Changes to an antibody Fv against a LysR family transcriptional regulator

The target was a LysR family transcriptional regulator from Burkholderiales, or possibly one domain of it: MELRHLRYFVAVAEELNFRRAAERVHIDQTPLSRTIRDLEEQWGVTLFVRAPRRLELTPAGIKLLVHARSLLIRLERTRCQVPPVCKHAS

The starting antibody Fv, with heavy (H:) and light (L:) chains each numbered sequentially: VH: QVQLVQSGAEVKKPGASVKLSCKASGFTFTDYVMSWVRQAPGQGLEWMGEIDPEEGETNYAQKFQGRVTITADTSTSTAYMELSSLRSEDTAVYYCARNEYIRPPGSGGITVYYLDSWGQGTLVTVSS VL: DIQMTQSPSSLSASVGDKVTITCHASQGSYNGVAWYQQKPGKAPKPLIYATDKLQSGVPSRFSGGGSGADYTLTISSLQPEDFATYYCQQRANGVFTFGQGTKVEIK

Co-folded model of the target and the binder:
């Protein structure tokens, strides 16, 4: 599992819509959906269910979202503590 | 004013089917998922399933899978629930209800789900 | 298979009493619970959503709380119109699940 896959999970969890999440992370919907399915298979857990009208987080998905956000925030703070100061590569 | 008006009481024999209606008004019918919930005499509430009226997509409680069919007619803003192979245990008041999905401030982006508007209920009696 | 268990199943109380009803989920959903009031012959009425948010028009004597798998509904000073059956509800894995109900009766 890669950090990029966790960022994709967070996007899907926050948008609750694969199309909007794909737009947000700048990839096509098909590879995004595959990445989420592969994550679920690798962990042996269901993170989303499809309900009428909207994608829905499972209890496990909600727990992962909380931890994933915390992890990604901590990684960004750590990166900002390593010189140079928080700058994007051009 | 949100209103859900249900069809009248039904009396059925075991093995028959029943189809109930729920006419919505006061909101855009295709914007909301609709649920069906039943309550046997003196018992609690039991969710049966739901439909997205715009796409016709359904989701049924496992207990009713194979016996329940929920449909919607967007031209009349009416949801329907059909229950087949009726048994005496299916004697109950059947409610339609509107699903609400919201993301409250301070929830960390977590969506909450509840049934914000209910029909008056339809009694279905199954007896020999 | 998520089950919602309410306690007590019934209670007798007097006008002015503080009433607390609990709801235990066999598996916490972490997206909160809703509470409904139902009077005989009537449809349920939402009281509380998102664990502690009052539905519009619900008196402030009603409050909700809890987290994870354990939730409460409190009526701070019971009124004559509050004698009813109360249900908790959660949504998990695409399914609405209700508690078995708590009947609040006049003493």

Every structure and binding outcome described here was predicted by computation, and none was measured.

The first round tried L:R91H, which was predicted to bind far worse than the starting design. L:Arg91, in CDR-L3, had formed a salt bridge with the target's Glu56, and with histidine there the antibody could not be placed reliably. Histidine is shorter than arginine and mostly uncharged, so it probably lacked both the reach and the charge to pair with the carboxylate.

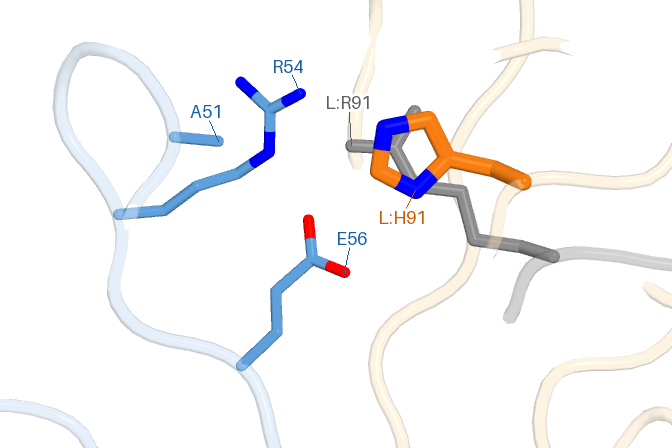
L:R91H is shown near target Ala51, Arg54 and Glu56, with the old side chain gray, the new one orange and target residues blue. In every panel, a dashed line is a polar contact in that particular model; the text counts only contacts that most of the models share.

In the second round, L:N93V scored below the starting design and was dropped. L:Asn93, also in CDR-L3, had only grazed target Val49, Thr58 and Pro59, yet the variant had no dependable binding mode. Such slight contacts hardly explain the loss, though valine's branching next to the backbone may have suited the loop poorly.

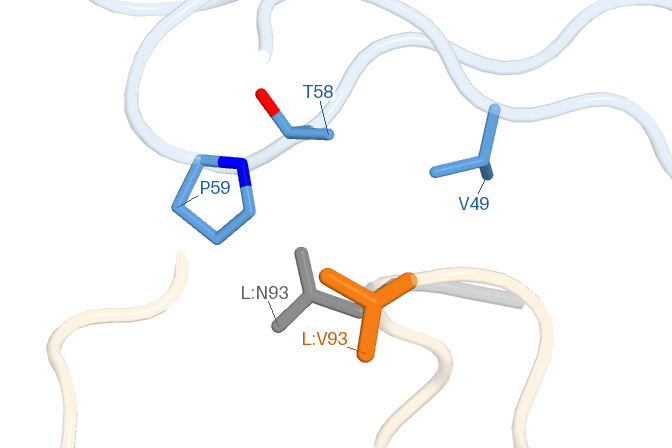
L:N93V is shown beside target Val49, Thr58 and Pro59.

The third round's change, H:D52Q, was computed to be highly unfavorable, and the starting design stayed. In CDR-H2, H:Asp52 had rested against target Pro52 and Arg53 and formed a salt bridge with the arginine. The variant gave no convincing complex. Glutamine both removed the charge and lengthened the side chain, so crowding was one possible cause, but this round could not separate the two effects.

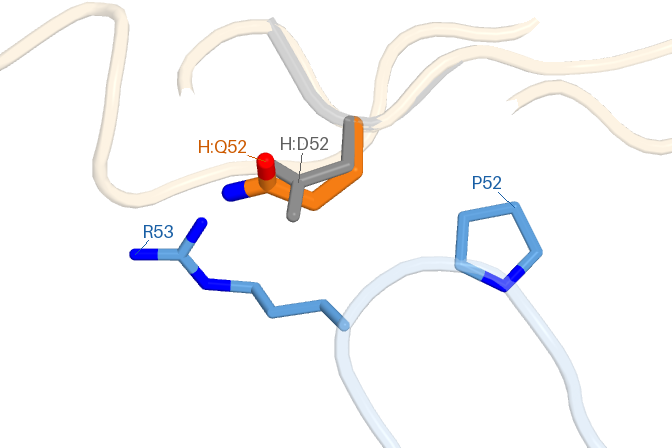
The H:D52Q variant is laid onto the earlier design's pose, with target Pro52 and Arg53.

With L:G28D, the fourth round gave a variant predicted to bind better, which became the best design so far. This CDR-L1 position only brushed target Pro59, whether as glycine or aspartate, but nearby L:Tyr30 gained packing against that proline. The benefit may therefore have been indirect: replacing a flexible glycine can restrict a loop and help position its neighbors.

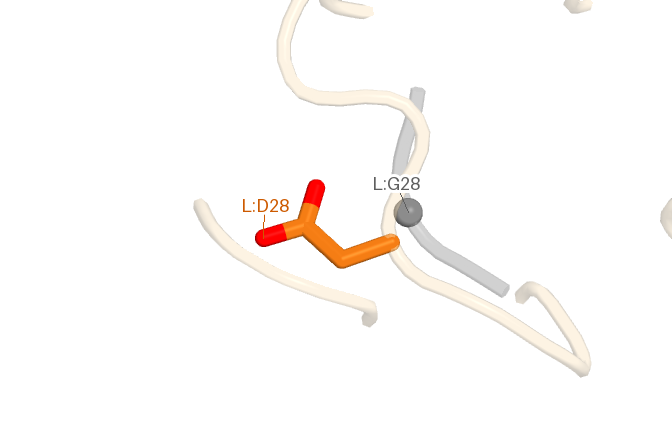
L:G28D is shown with no target residue close enough to be drawn.

The fifth round combined H:Y101E + L:N93Y and scored above the best design so far, so both changes were carried forward. In CDR-H3, H:Tyr101 had lain against target Arg54 and hydrogen-bonded to it, and glutamate replaced those contacts with a salt bridge. L:Tyr93 packed against target Thr58 and Pro59, which asparagine had scarcely reached, and L:Gln27 also settled against Pro59. A carboxylate complements arginine, and an aromatic face suits a proline ring, but this round alone could not divide the credit.

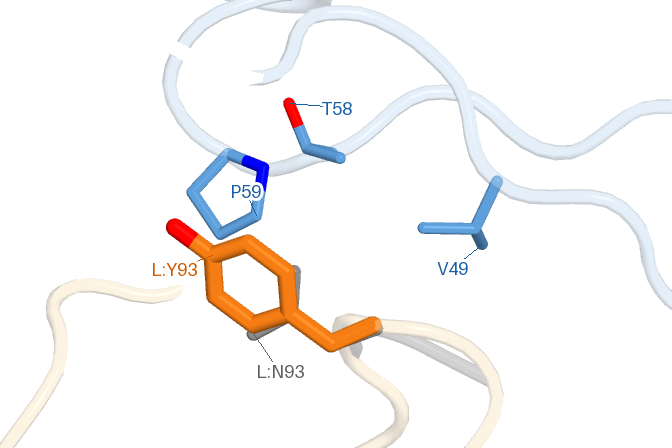
L:N93Y is shown with target Val49, Thr58 and Pro59.

In the sixth round, L:Y30S + L:R91Q was predicted to be harmful and was not kept. L:Tyr30 had covered target Pro59, Ile62 and Lys63, whereas the small serine held no lasting contact. L:Gln91 offered target Glu56 a hydrogen bond in place of the salt bridge and leaned on target Arg54.

The antibody also shifted. H:Glu50 took over the salt bridge to target Arg54 from H:Glu101, and the backbones of L:Tyr93 and L:Gly94 hydrogen-bonded to target Glu56. Meanwhile H:Asp52 stopped packing against target Pro52, and H:Arg103 lost its hydrogen bond to the backbone of target Glu14. The new contacts apparently did not make up for the losses, though neither change could be blamed alone.

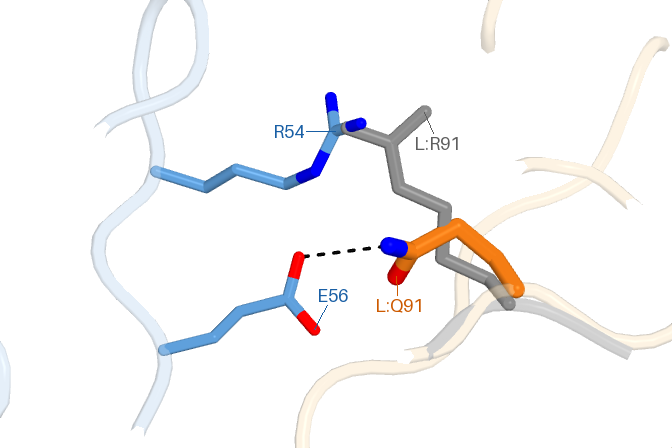
L:R91Q is shown with target Arg54 and Glu56, the old binder laid onto the new pose.

The seventh round's pair, H:V33P + H:E57D, was predicted to bind worse and was discarded. H:Val33 in CDR-H1 had touched both Pro52 and Arg53 of the target, while proline kept only the Arg53 contact. In CDR-H2, shortening H:Glu57 to aspartate left it almost out of reach of target Pro52. Looser packing around that residue was a plausible cause, although the new proline might also have strained its own backbone.

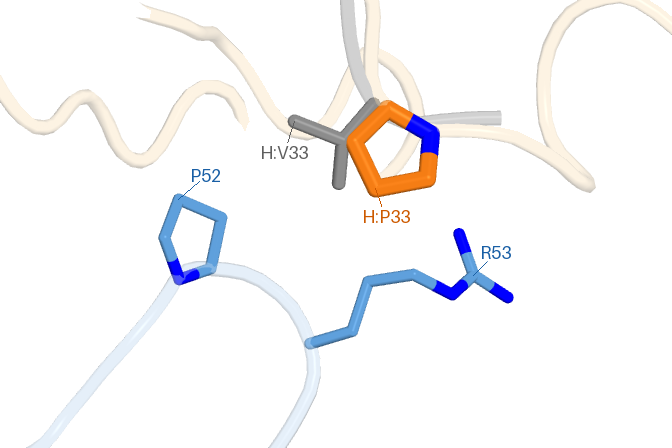
H:V33P is shown next to target Pro52 and Arg53.

H:G108P, in the eighth round, was predicted to be harmless, scoring about level with the best design so far, and was not adopted. This CDR-H3 position kept its backbone hydrogen bond to target Arg69, and the proline ring added packing against the same residue. The L:Gly94 backbone also gained a hydrogen bond to target Glu56. The added contacts brought no clear predicted benefit.

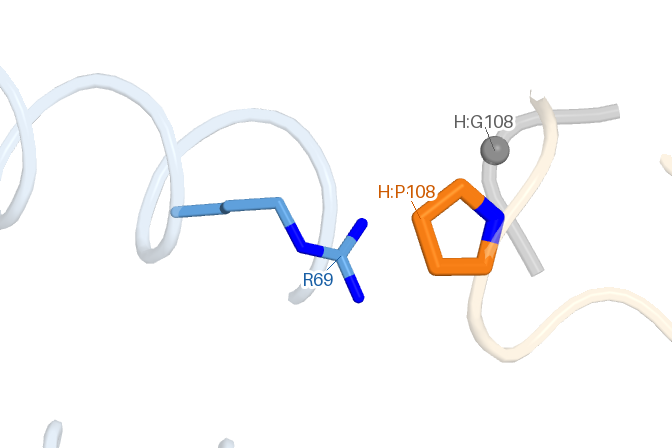
H:G108P is shown with target Arg69.

The ninth round tried H:G108P + L:Y93N, which scored below the best design so far and was set aside. Restoring asparagine reduced the packing on target Thr58 and Pro59 to a glancing touch. This time H:Pro108 lay against target Glu14 instead of bonding to Arg69, and L:Asn31 lost contact with target Ile62. H:Glu57 gained a salt bridge with target Arg50, but H:Arg103 came near the like charge of target Arg54. Since the proline alone had been neutral, the comparison suggested that L:Tyr93 was valuable.

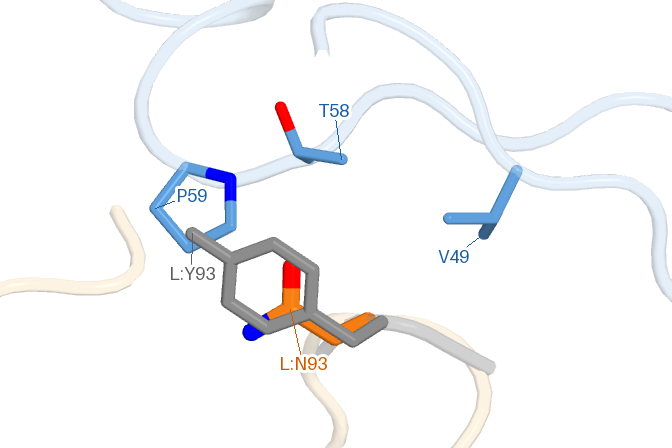
L:Y93N is shown beside target Val49, Thr58 and Pro59.

In the tenth round, H:E101Q + L:Y93I was computed to be strongly unfavorable and was rejected. No trustworthy arrangement of the complex emerged. Neutral glutamine could not sustain the salt bridge to target Arg54, and isoleucine lacked the flat ring that had covered target Thr58 and Pro59. Like the valine tried earlier, isoleucine branches next to the backbone, but either change or both could have caused the loss.

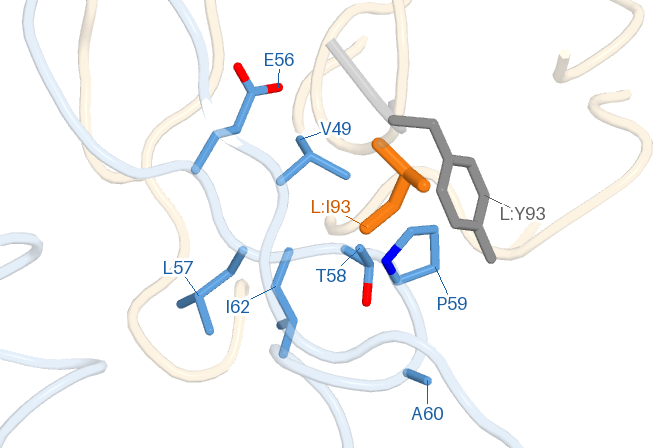
The variant carrying L:Y93I is laid onto the earlier design's pose, near target residues including Val49, Thr58 and Pro59.

The eleventh round's L:Y30M left predicted binding about the same, and tyrosine was retained. Methionine lay against target Pro59, Ile62 and Lys63, just as the aromatic ring had. This CDR-L1 position seemed to need a sizeable, largely nonpolar side chain more than a ring or hydroxyl group in particular.

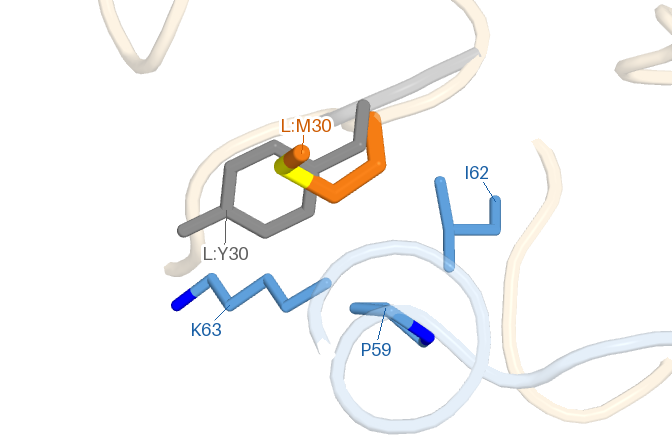
L:Y30M is shown with target Pro59, Ile62 and Lys63.

L:A92L + L:G94H, tried in the twelfth round, was predicted to bind far worse and went no further. In CDR-L3, L:Ala92 had sat against target Pro59, while L:Gly94 had skirted target Val49 and Glu56. With both enlarged, the antibody's position became uncertain. Crowding or the loss of glycine's backbone freedom could have been responsible, and the two changes were not tested apart.

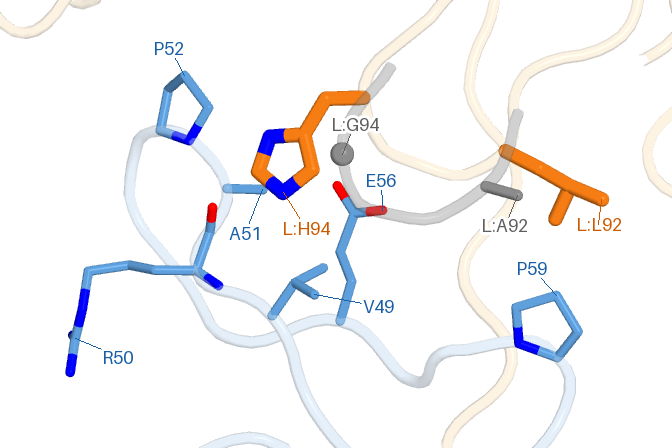
L:A92L + L:G94H is shown among target residues including Val49, Glu56 and Pro59.

In the thirteenth round, H:T58V scored about even with the best design so far, which stayed in place. Threonine and valine are similar in shape, and each made only marginal contact with target Pro52 from this CDR-H2 position. The hydroxyl group appeared to matter little.

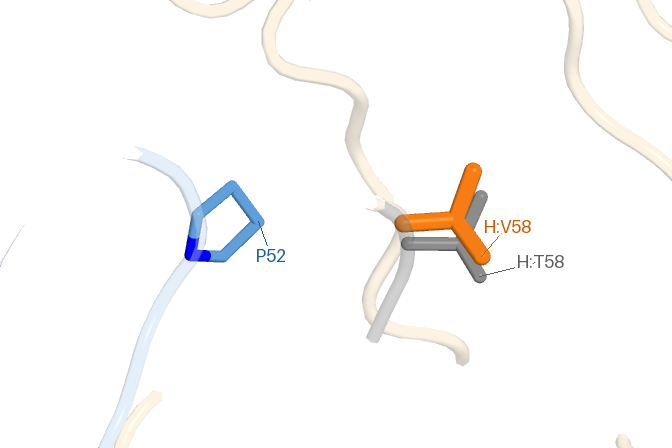
H:T58V is shown near target Pro52.

The fourteenth round introduced L:R91Y, which was predicted to be very harmful, so arginine remained. L:Arg91 had both packed against target Glu56 and paired with its charge, and the tyrosine variant could not be docked with confidence. Together with the histidine and glutamine variants, this suggested that neither bulk nor hydrogen bonding could stand in for a long, positively charged side chain.

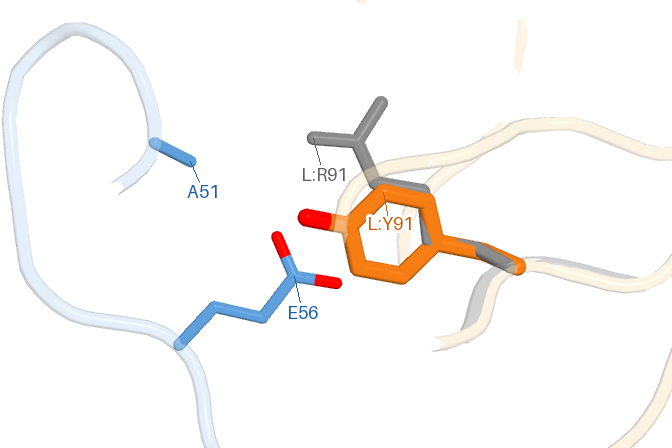
The L:R91Y variant is laid onto the earlier design's pose, with target Ala51 and Glu56.

In the fifteenth round, H:D52N was computed to be favorable and was carried forward. Asparagine still packed against target Pro52 and added a hydrogen bond to its backbone. It gave up aspartate's packing and salt bridge with target Arg53, while H:Glu54 lost its own bridge to that arginine and H:Val33 drew away from Pro52. An amide can donate a hydrogen bond to a backbone carbonyl, as a charged carboxylate cannot, and here that may have been worth more than the ion pairs. Glutamine's earlier result thus looked more like a problem of length than of charge.

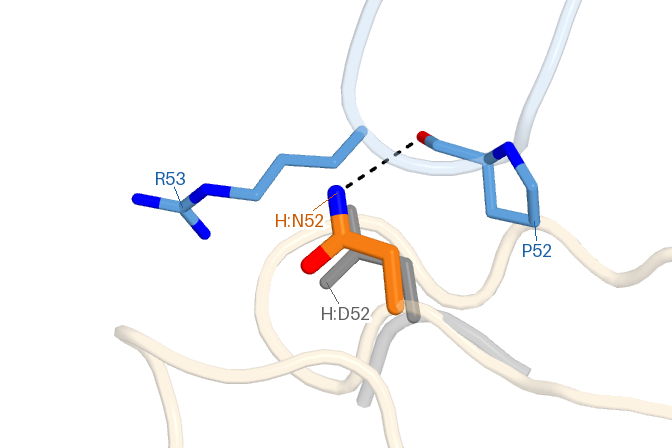
H:D52N is shown with target Pro52 and Arg53.

The sixteenth round's H:N52T scored far below the best design so far and was dropped. Asparagine had gripped target Pro52 through packing and a hydrogen bond, whereas threonine yielded no reliable complex. Its branched shape and shorter polar reach probably could not reproduce the fit of either asparagine or aspartate.

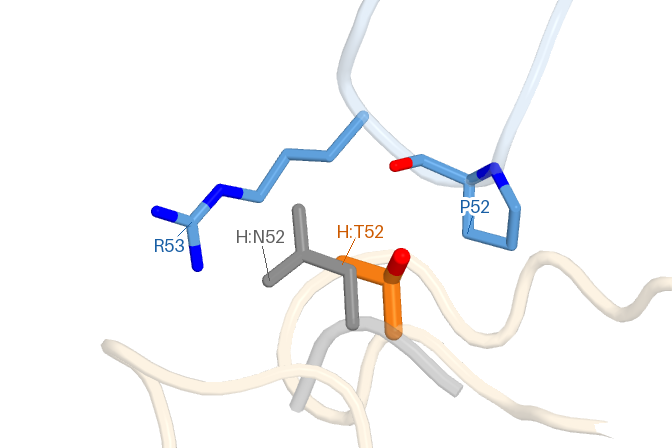
H:N52T is shown beside target Pro52 and Arg53.

The best design overall came from the fifteenth round and carried H:D52N + H:Y101E + L:G28D + L:N93Y. It was predicted to bind far better than the starting design, with moderate confidence in the modelled interface. Its sequence was: VH: QVQLVQSGAEVKKPGASVKLSCKASGFTFTDYVMSWVRQAPGQGLEWMGEINPEEGETNYAQKFQGRVTITADTSTSTAYMELSSLRSEDTAVYYCARNEEIRPPGSGGITVYYLDSWGQGTLVTVSS VL: DIQMTQSPSSLSASVGDKVTITCHASQDSYNGVAWYQQKPGKAPKPLIYATDKLQSGVPSRFSGGGSGADYTLTISSLQPEDFATYYCQQRAYGVFTFGQGTKVEIK

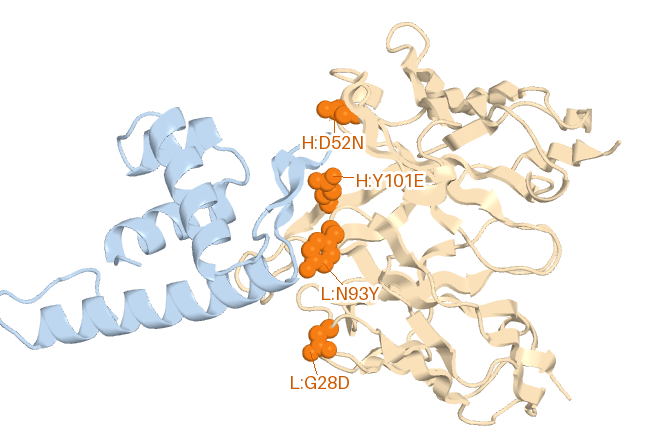
The whole final complex is shown with the target pale blue, the binder pale orange and the side chains that differ from the start as orange spheres.

The predictions favored a binder that met the target's strand residues with opposite charges: L:Arg91 for Glu56 and, less certainly because it was never changed alone, H:Glu101 for Arg54. At the target's Pro52 and Arg53 loop they favored H:Asn52, a short amide that bonded to the backbone, supported by packing from H:Val33 and H:Glu57. Around target Pro59 they favored broad side chains, with tyrosine at L:93 and either tyrosine or methionine at L:30, along with aspartate over glycine at nearby L:28.

They argued against replacing L:Arg91, lengthening or branching the side chain at H:52, placing a residue branched next to the backbone at L:93, and enlarging L:Ala92 and L:Gly94 together.